The target is a histidine kinase from Planctomycetota, possibly a single domain of it.

Target sequence: MIAPSSYHPQAQLEQTIAELEALDDWNSQVLDETEIGVFDWPLQSHELYLSPIFKRMLGYRDHELPDSLQAWLSHIHPDDYDRVTTALDHAVRNGARKFEMMHRAKHRNGTTPLFLIKASIVRNSRGTPTRMLGAVIDLTAISEVLPAAANV

Starting binder sequence: SRRMNEKIIQRLKKILFLHLDGADALEKVKSDKYEELKKKFLKLLYKILEEAKFYYKIIKKQGKDKYIKNLLRIIKIIIKIIEEIIKEVEN

In silico complex, binder last:
Amino acid sequence: MIAPSSYHPQAQLEQTIAELEALDDWNSQVLDETEIGVFDWPLQSHELYLSPIFKRMLGYRDHELPDSLQAWLSHIHPDDYDRVTTALDHAVRNGARKFEMMHRAKHRNGTTPLFLIKASIVRNSRGTPTRMLGAVIDLTAISEVLPAAANV
Amino acid sequence: SRRMNEKIIQRLKKILFLHLDGADALEKVKSDKYEELKKKFLKLLYKILEEAKFYYKIIKKQGKDKYIKNLLRIIKIIIKIIEEIIKEVEN
Repeated sequence: MIAPSSYHPQAQLEQTIAELEALDDWNSQVLDETEIGVFDWPLQSHELYLSPIFKRMLGYRDHELPDSLQAWLSHIHPDDYDRVTTALDHAVRNGARKFEMMHRAKHRNGTTPLFLIKASIVRNSRGTPTRMLGAVIDLTAISEVLPAAANV
Repeated sequence: SRRMNEKIIQRLKKILFLHLDGADALEKVKSDKYEELKKKFLKLLYKILEEAKFYYKIIKKQGKDKYIKNLLRIIKIIIKIIEEIIKEVEN
């Protein structure tokens, strides 16, 4: 399930649990066509791991886009850049354990897909943020069917 | 095989994303079903954690080339995220 959560958290969680239980049957699983990228960002570094699928979602082969913060930030749509970077800084500085963001991206071909980021912020025993780890999905096709998802 | 590895990774990624959604939803549950749902969700979290660790071992035995190293890195990221969710849920 990659749609935004409903206004009914209990029902959403019950559906999520049912989907997870259904996936327990490994051999009967129909694979979702939705590509999921992953990333791993040591927060003190200008280098971060971008999985090859994430780079493909932007239109690049793995070697064509470096594993760098600049590569990620430069592919955020300019109209979303300040909102995304402000939200990211706020989450990191204010003790959040999770970060969720939707933003338009700049694809190599000139289109502007809509990405959803869901991430965990790892903190050491002193509460200092050390790493952000997460997943990215392309919601462009879903956002055309469910416009409310684009407003998060 | 590469086909098997790809199925493993796709399964783990889908389960990861569902757990991220589920963790957000669990925080918002305000009914008398909270403890029951938390218990079920936590069992599923531990199950995926053990499954990911198992597949890490399986894939690690396949080699040390760049393809294998990338798959192992993805599984490690998934494991770390699931561990963070477990910490959050258990408080």

All structures and binding outcomes here are computer predictions, not measurements.

## Round 1

What do the binder edits p.Gln10Glu and p.Lys80Glu do to affinity? They lower predicted affinity, so the starting design remains the baseline.

Gln10, in the binder's helix 1, has no stable contact, while Lys80, in helix 3, rests on target Leu133 near Arg131. Removing a like charge beside that arginine looks helpful, but the variant cannot be placed reliably, leaving the loss unexplained.

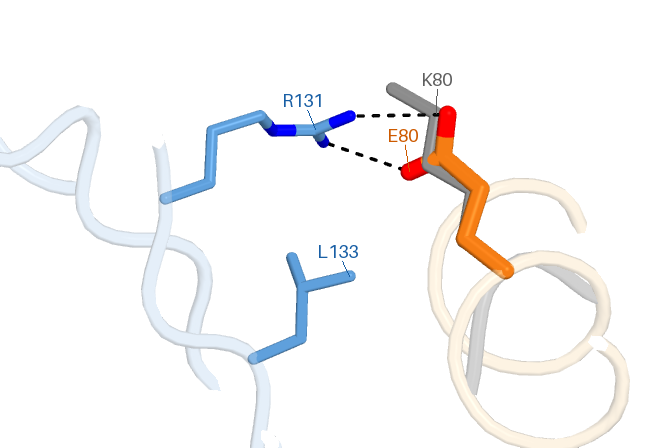
The binder's p.Lys80Glu with target Arg131 and Leu133, showing the old side chain in gray, the new in orange and target residues in blue. In every panel, a dashed line is a polar contact in that particular model; the text follows the consensus of the predictions, so the two can differ.

## Round 2

How do p.Ala25Glu and p.Ile81Val affect complex formation? It is predicted to be favoured, and both edits enter the baseline.

In helix 1, Glu25 keeps alanine's packing on target Gln12 and Leu13 and adds a hydrogen bond to Thr16. In helix 3, Val81 stays on target Leu133, trading Gly134 for Ser120. The added bond may help, though neither edit is tested alone.

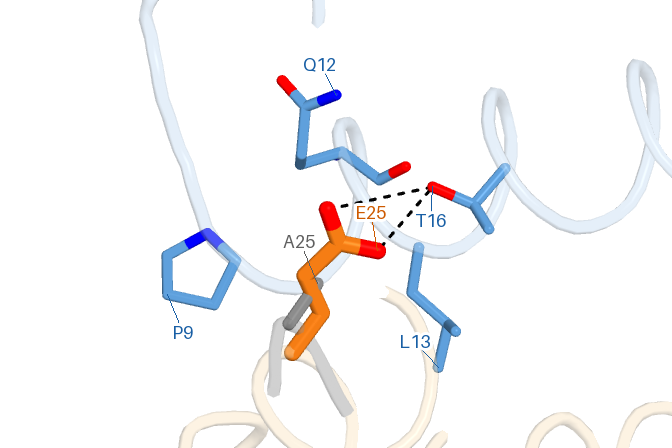
The binder's p.Ala25Glu with target Pro9, Gln12, Leu13 and Thr16.

## Round 3

Does p.Leu20Glu strengthen binding? No, predicted binding gets much weaker, and the edit is dropped.

The binder's Leu20, in helix 1, lies against target Lys118. Glutamate might seem a natural partner, yet no dependable binding arrangement emerges. Lysine also has a long hydrocarbon stem, which plausibly suits a sizeable nonpolar neighbour.

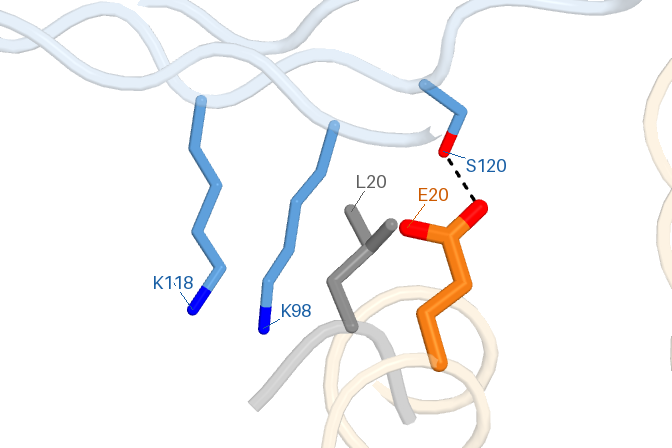
The binder's p.Leu20Glu with target Lys98, Lys118 and Ser120.

## Round 4

What does p.Lys13Thr do to affinity? It raises predicted affinity greatly and joins the baseline.

Lys13, in helix 1, hydrogen-bonds to the target's Ile36 backbone and touches Ile36 and Val38. Thr13 gives up that bond and sits against Val38 and Ala135, while binder Gln10 picks up a bond to the same backbone. A short, uncharged side chain probably fits this nonpolar patch better.

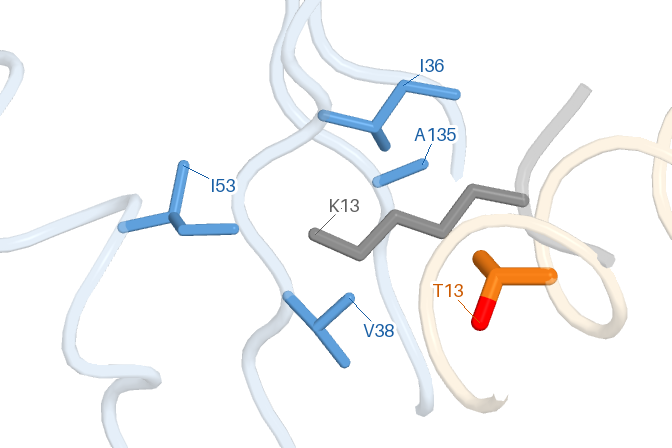
The binder's p.Lys13Thr with target Ile36, Val38, Ile53 and Ala135.

## Round 5

What follows for complex formation from p.Ile78Tyr and p.Glu88Thr? It is predicted to be disfavoured, so the baseline stands.

Both sit in helix 3. Tyr78 touches target Leu133 just as isoleucine does, but Thr88 only grazes target Arg97, with which glutamate forms a salt bridge. Losing that charge pair is one plausible cost.

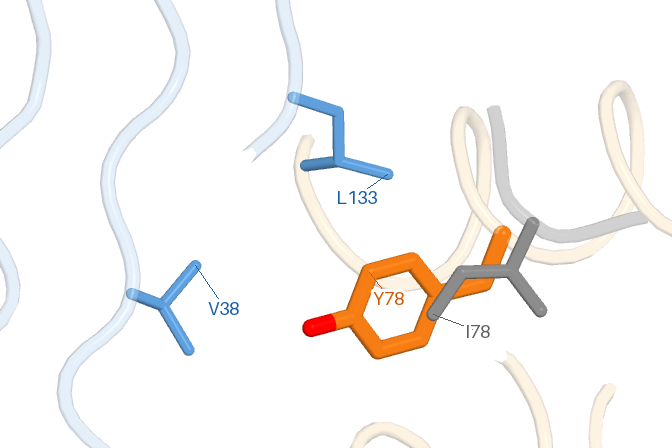
The binder's p.Ile78Tyr with target Val38 and Leu133.

## Round 6

Do p.Leu18Glu, p.Leu20Val, p.Lys40Ala and p.Leu44Ala strengthen binding? No, predicted binding weakens sharply, and all are discarded.

In the binder's helix 1, Leu18 covers target Thr16, Glu19 and Leu20, and binder Leu20 meets target Arg97. In helix 2, Leu44 covers target Ile17, Leu20 and Glu21, while Lys40 skims Ile17. The variant's position is uncertain, but shrinking two leucines and making a third acidic beside target Glu19 probably spoils the nonpolar packing.

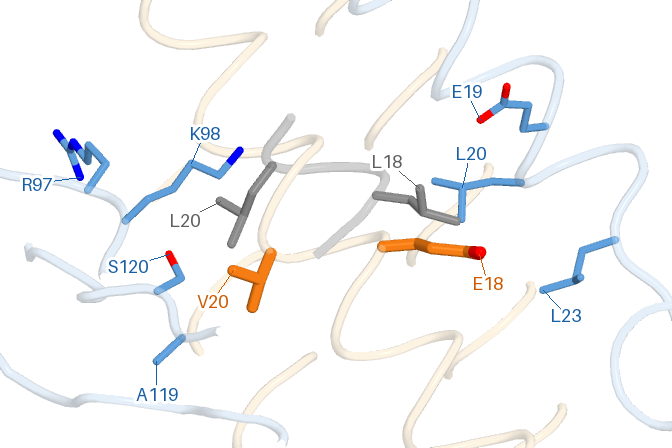
The binder's p.Leu18Glu and p.Leu20Val with target Glu19, Leu20, Leu23 and Arg97.

## Round 7

What do p.Glu6Leu, p.Ile8Val, p.Arg11Tyr and p.Lys47Leu do to affinity? They lower predicted affinity steeply, and none is kept.

In helix 1, Arg11 hydrogen-bonds to the target's Leu23 backbone, whereas Tyr11 leans on Leu31 instead. Leu6 loosens the contact with target Ile53, and position 8 has no lasting partner either way. In helix 2, Leu47 forfeits lysine's salt bridge to target Asp24. Either lost polar link could matter.

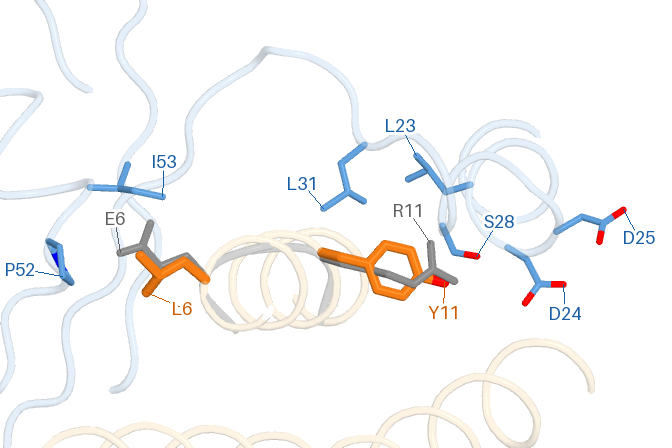
The binder's p.Arg11Tyr and p.Glu6Leu with target Leu23, Asp24, Leu31 and Ile53.

## Round 8

How does complex formation respond to p.Lys28Glu and p.Ile74Thr? It is predicted to be strongly disfavoured, leaving the baseline unchanged.

Glu28, in helix 1, retains contact with target Pro9 and adds a hydrogen bond to Tyr7. In helix 3, Ile74 nestles against target Asp40, Tyr49 and Leu133, while Thr74 touches Val38 and hydrogen-bonds to Tyr49. The new bonds may not repay the lost nonpolar bulk.

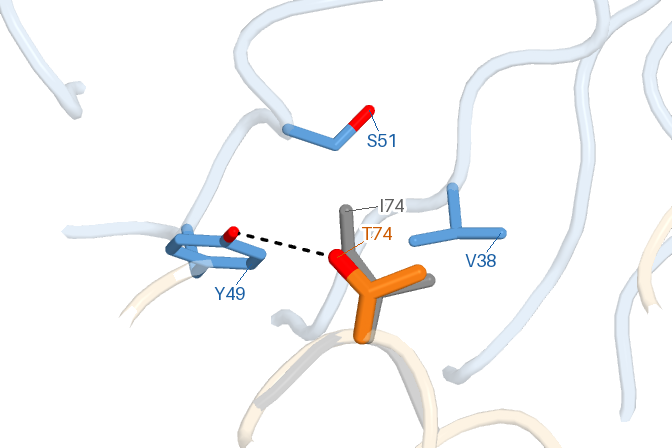
The binder's p.Ile74Thr with target Val38, Tyr49 and Ser51, the old binder superimposed on the new pose.

## Round 9

Do p.Gln10Lys, p.Phe17Trp, p.Lys40Arg and p.Asn70Asp strengthen binding? Yes, predicted binding strengthens, and all four carry forward.

In helix 1, Phe17 lies on target Lys118 to Ser120, Gly134 and Ala135. The larger Trp17 keeps Lys118 and Ala135 and reaches the nonpolar Ile36, Leu116, Val136 and Ile137. Position 10's hydrogen bond moves from the backbone of target Ile36 to that of Asp32.

In helix 2, Arg40 settles onto target Ile17 and forms a salt bridge with Glu21. In helix 3, Asp70 turns contact with target Tyr49 into a hydrogen bond, despite approaching the like-charged Asp62. The credit cannot be divided among these edits.

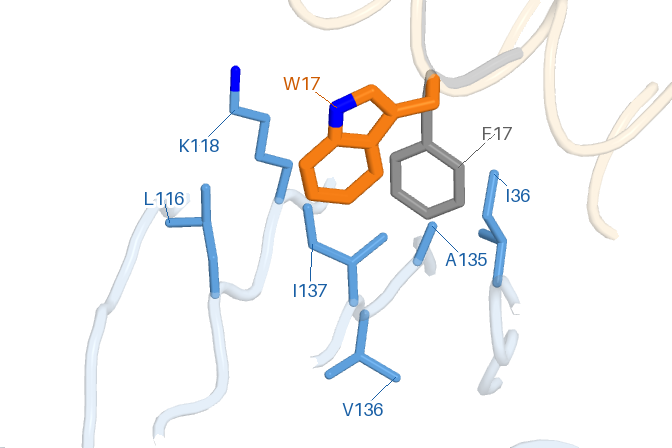
The binder's p.Phe17Trp with target Ile36, Leu116, Lys118 and Ala135 to Ile137, the old binder superimposed on the new pose.

## Round 10

What do p.Arg11Trp and p.Leu44Tyr do to affinity? Nothing meaningful: predicted affinity holds steady, and the baseline is retained.

Like arginine, binder Trp11 bonds to the target's Leu23 backbone and touches Trp26, while exchanging a bond to Gln29 for one to the Asp25 backbone. Binder Tyr44 keeps target Leu20 and Glu21 but loses Ile17. Preserving the main contacts may explain the tolerance.

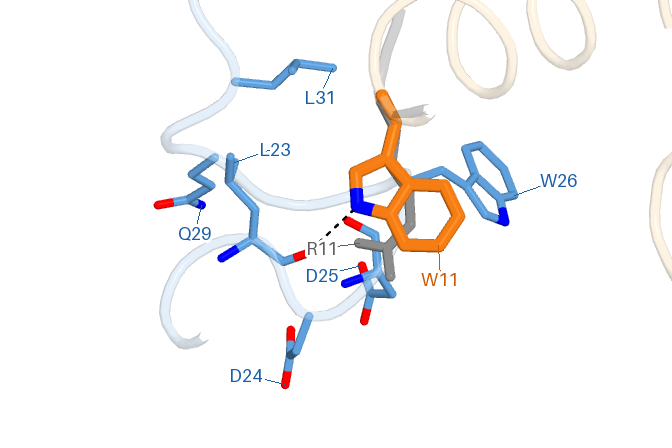
The binder's p.Arg11Trp with target Leu23, Asp25, Trp26 and Gln29.

## Round 11

What effect do p.Glu51Asp and p.Lys80Ile have on complex formation? It is predicted to be favoured, and this variant becomes the baseline.

In helix 2, Glu51 brushes target Trp26, whereas Asp51 sits near the like-charged Asp24. Binder Ile80 keeps target Leu133 but loses Val122. Isoleucine may suit a leucine neighbour better than lysine does, but the contacts do not clearly explain the gain.

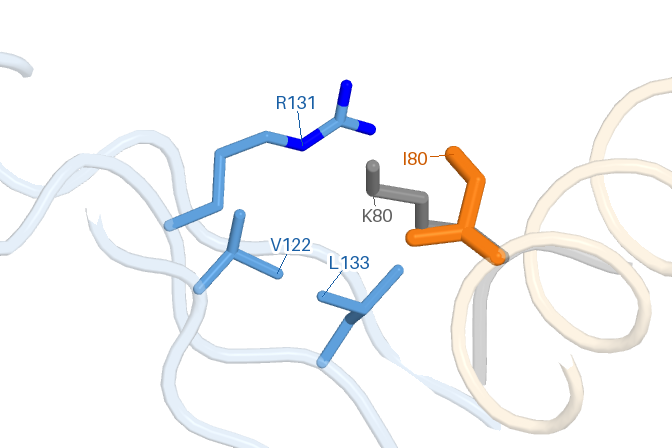
The binder's p.Lys80Ile with target Val122, Arg131 and Leu133.

## Round 12

Do p.Arg11Ile and p.Leu16Ile strengthen binding? No, predicted binding is far weaker, and neither is adopted.

Binder Ile11 loses both the bond to the target's Leu23 backbone and the Trp26 contact, landing on Glu14 and Ile17 instead. Position 16, also in helix 1, is only lightly engaged before and after. Together with the tyrosine and tryptophan variants, this suggests that position 11's backbone bond matters more than its charge.

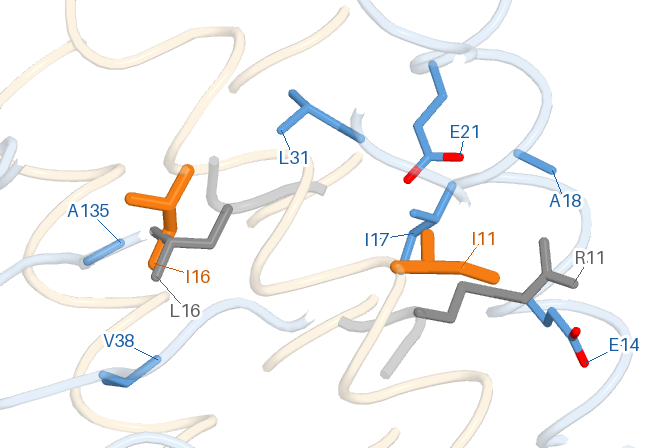
The binder's p.Arg11Ile and p.Leu16Ile with target Glu14, Ile17, Val38 and Ala135.

## Round 13

What do p.Leu26Asn and p.Glu88Met do to affinity? They lower predicted affinity substantially, so both are set aside.

Leu26, in helix 1, rests on target Leu13, and binder Glu88 now pairs with target Lys98. No trustworthy complex emerges for the variant. Each edit plausibly breaks a chemical match, putting a polar group against leucine and a neutral one against lysine.

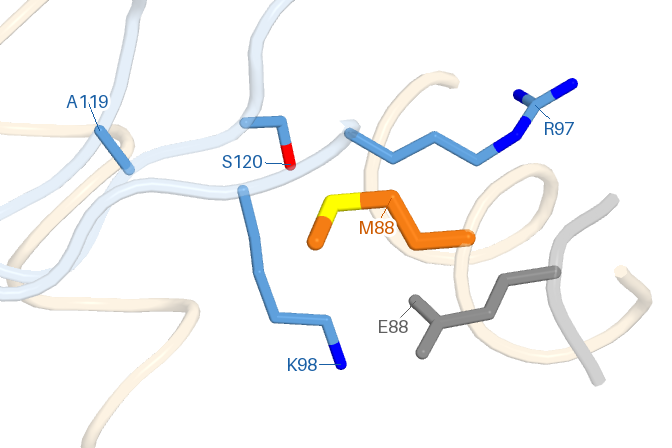
The binder's p.Glu88Met with target Arg97, Lys98 and Ser120, the variant superimposed on the earlier design's pose.

## Round 14

How is complex formation affected by p.Lys28Glu and p.Asp65Thr? It is predicted to be essentially unaffected, and the baseline stays.

Binder Glu28 again keeps target Pro9 and bonds to Tyr7, while loop position 65 has no consistent contact in either form. This points to p.Ile74Thr as the likelier cause of the loss in round 8, although the baselines differ.

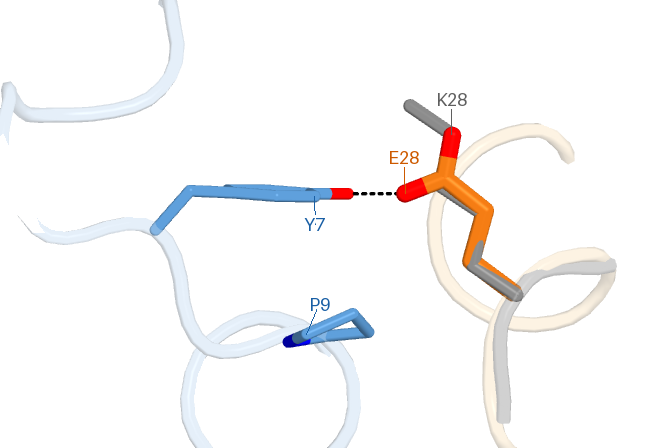
The binder's p.Lys28Glu with target Tyr7 and Pro9.

## Round 15

Do p.Glu27Asn and p.Leu44Val strengthen binding? No, predicted binding falls markedly, and the edits are rejected.

Asn27, in helix 1, loses glutamate's salt bridge to target Lys98. Binder Val44 no longer holds target Ile17, Leu20 or Glu21. Since tyrosine is tolerated here while alanine and valine appear only in much poorer variants, position 44 probably needs reach.

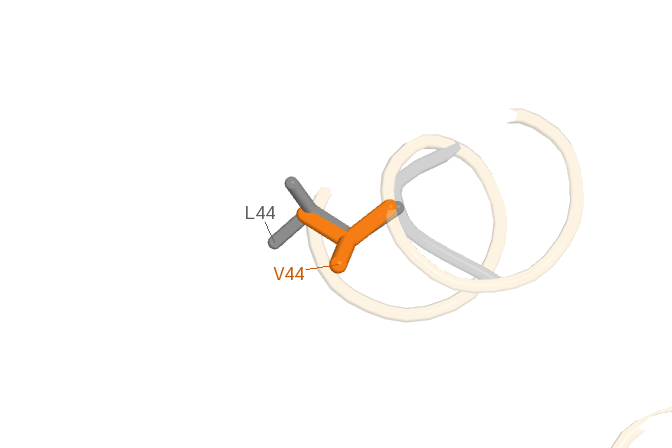
The binder's p.Leu44Val, the old binder superimposed on the new pose, with no target residue close enough to draw.

## What the target wants

The best design comes from round 11, with a confidently modelled interface and much stronger predicted binding than the start. It carries p.Gln10Lys, p.Lys13Thr, p.Phe17Trp, p.Ala25Glu, p.Lys40Arg, p.Glu51Asp, p.Asn70Asp, p.Lys80Ile and p.Ile81Val.

Final binder sequence: SRRMNEKIIKRLTKILWLHLDGADELEKVKSDKYEELKKRFLKLLYKILEDAKFYYKIIKKQGKDKYIKDLLRIIKIIIIVIEEIIKEVEN

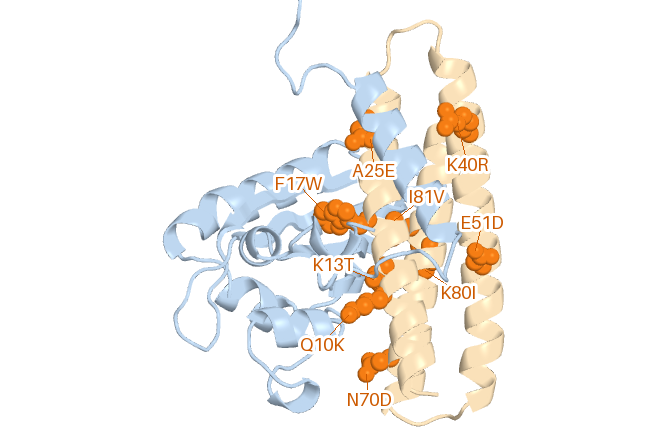
The final complex, with the target in pale blue, the binder in pale orange and side chains that differ from the start as orange spheres.

The predictions favour nonpolar cover on two target surfaces. Binder Leu18, Leu26 and Leu44 meet the target helix bearing Leu13, Ile17 and Leu20. Against the target's strands, the binder presents a large aromatic at 17, leucine at 20 and aliphatic residues at 74, 77, 80 and 81, with a small, uncharged threonine at 13.

Around these, the predictions favour matched polar partners: a hydrogen-bond donor at binder position 11 that reaches the target's Leu23 backbone, acids at 27 and 88 for target Lys98, Glu25 for target Thr16 and Arg40 for target Glu21.

They argue against shortening the interface leucines, making the nonpolar positions polar, or removing those salt bridges, even to gain a hydrogen bond elsewhere. Most of this is inferred from grouped edits. The firmest single-position predictions are to choose threonine over lysine at binder position 13 and to avoid glutamate at 20.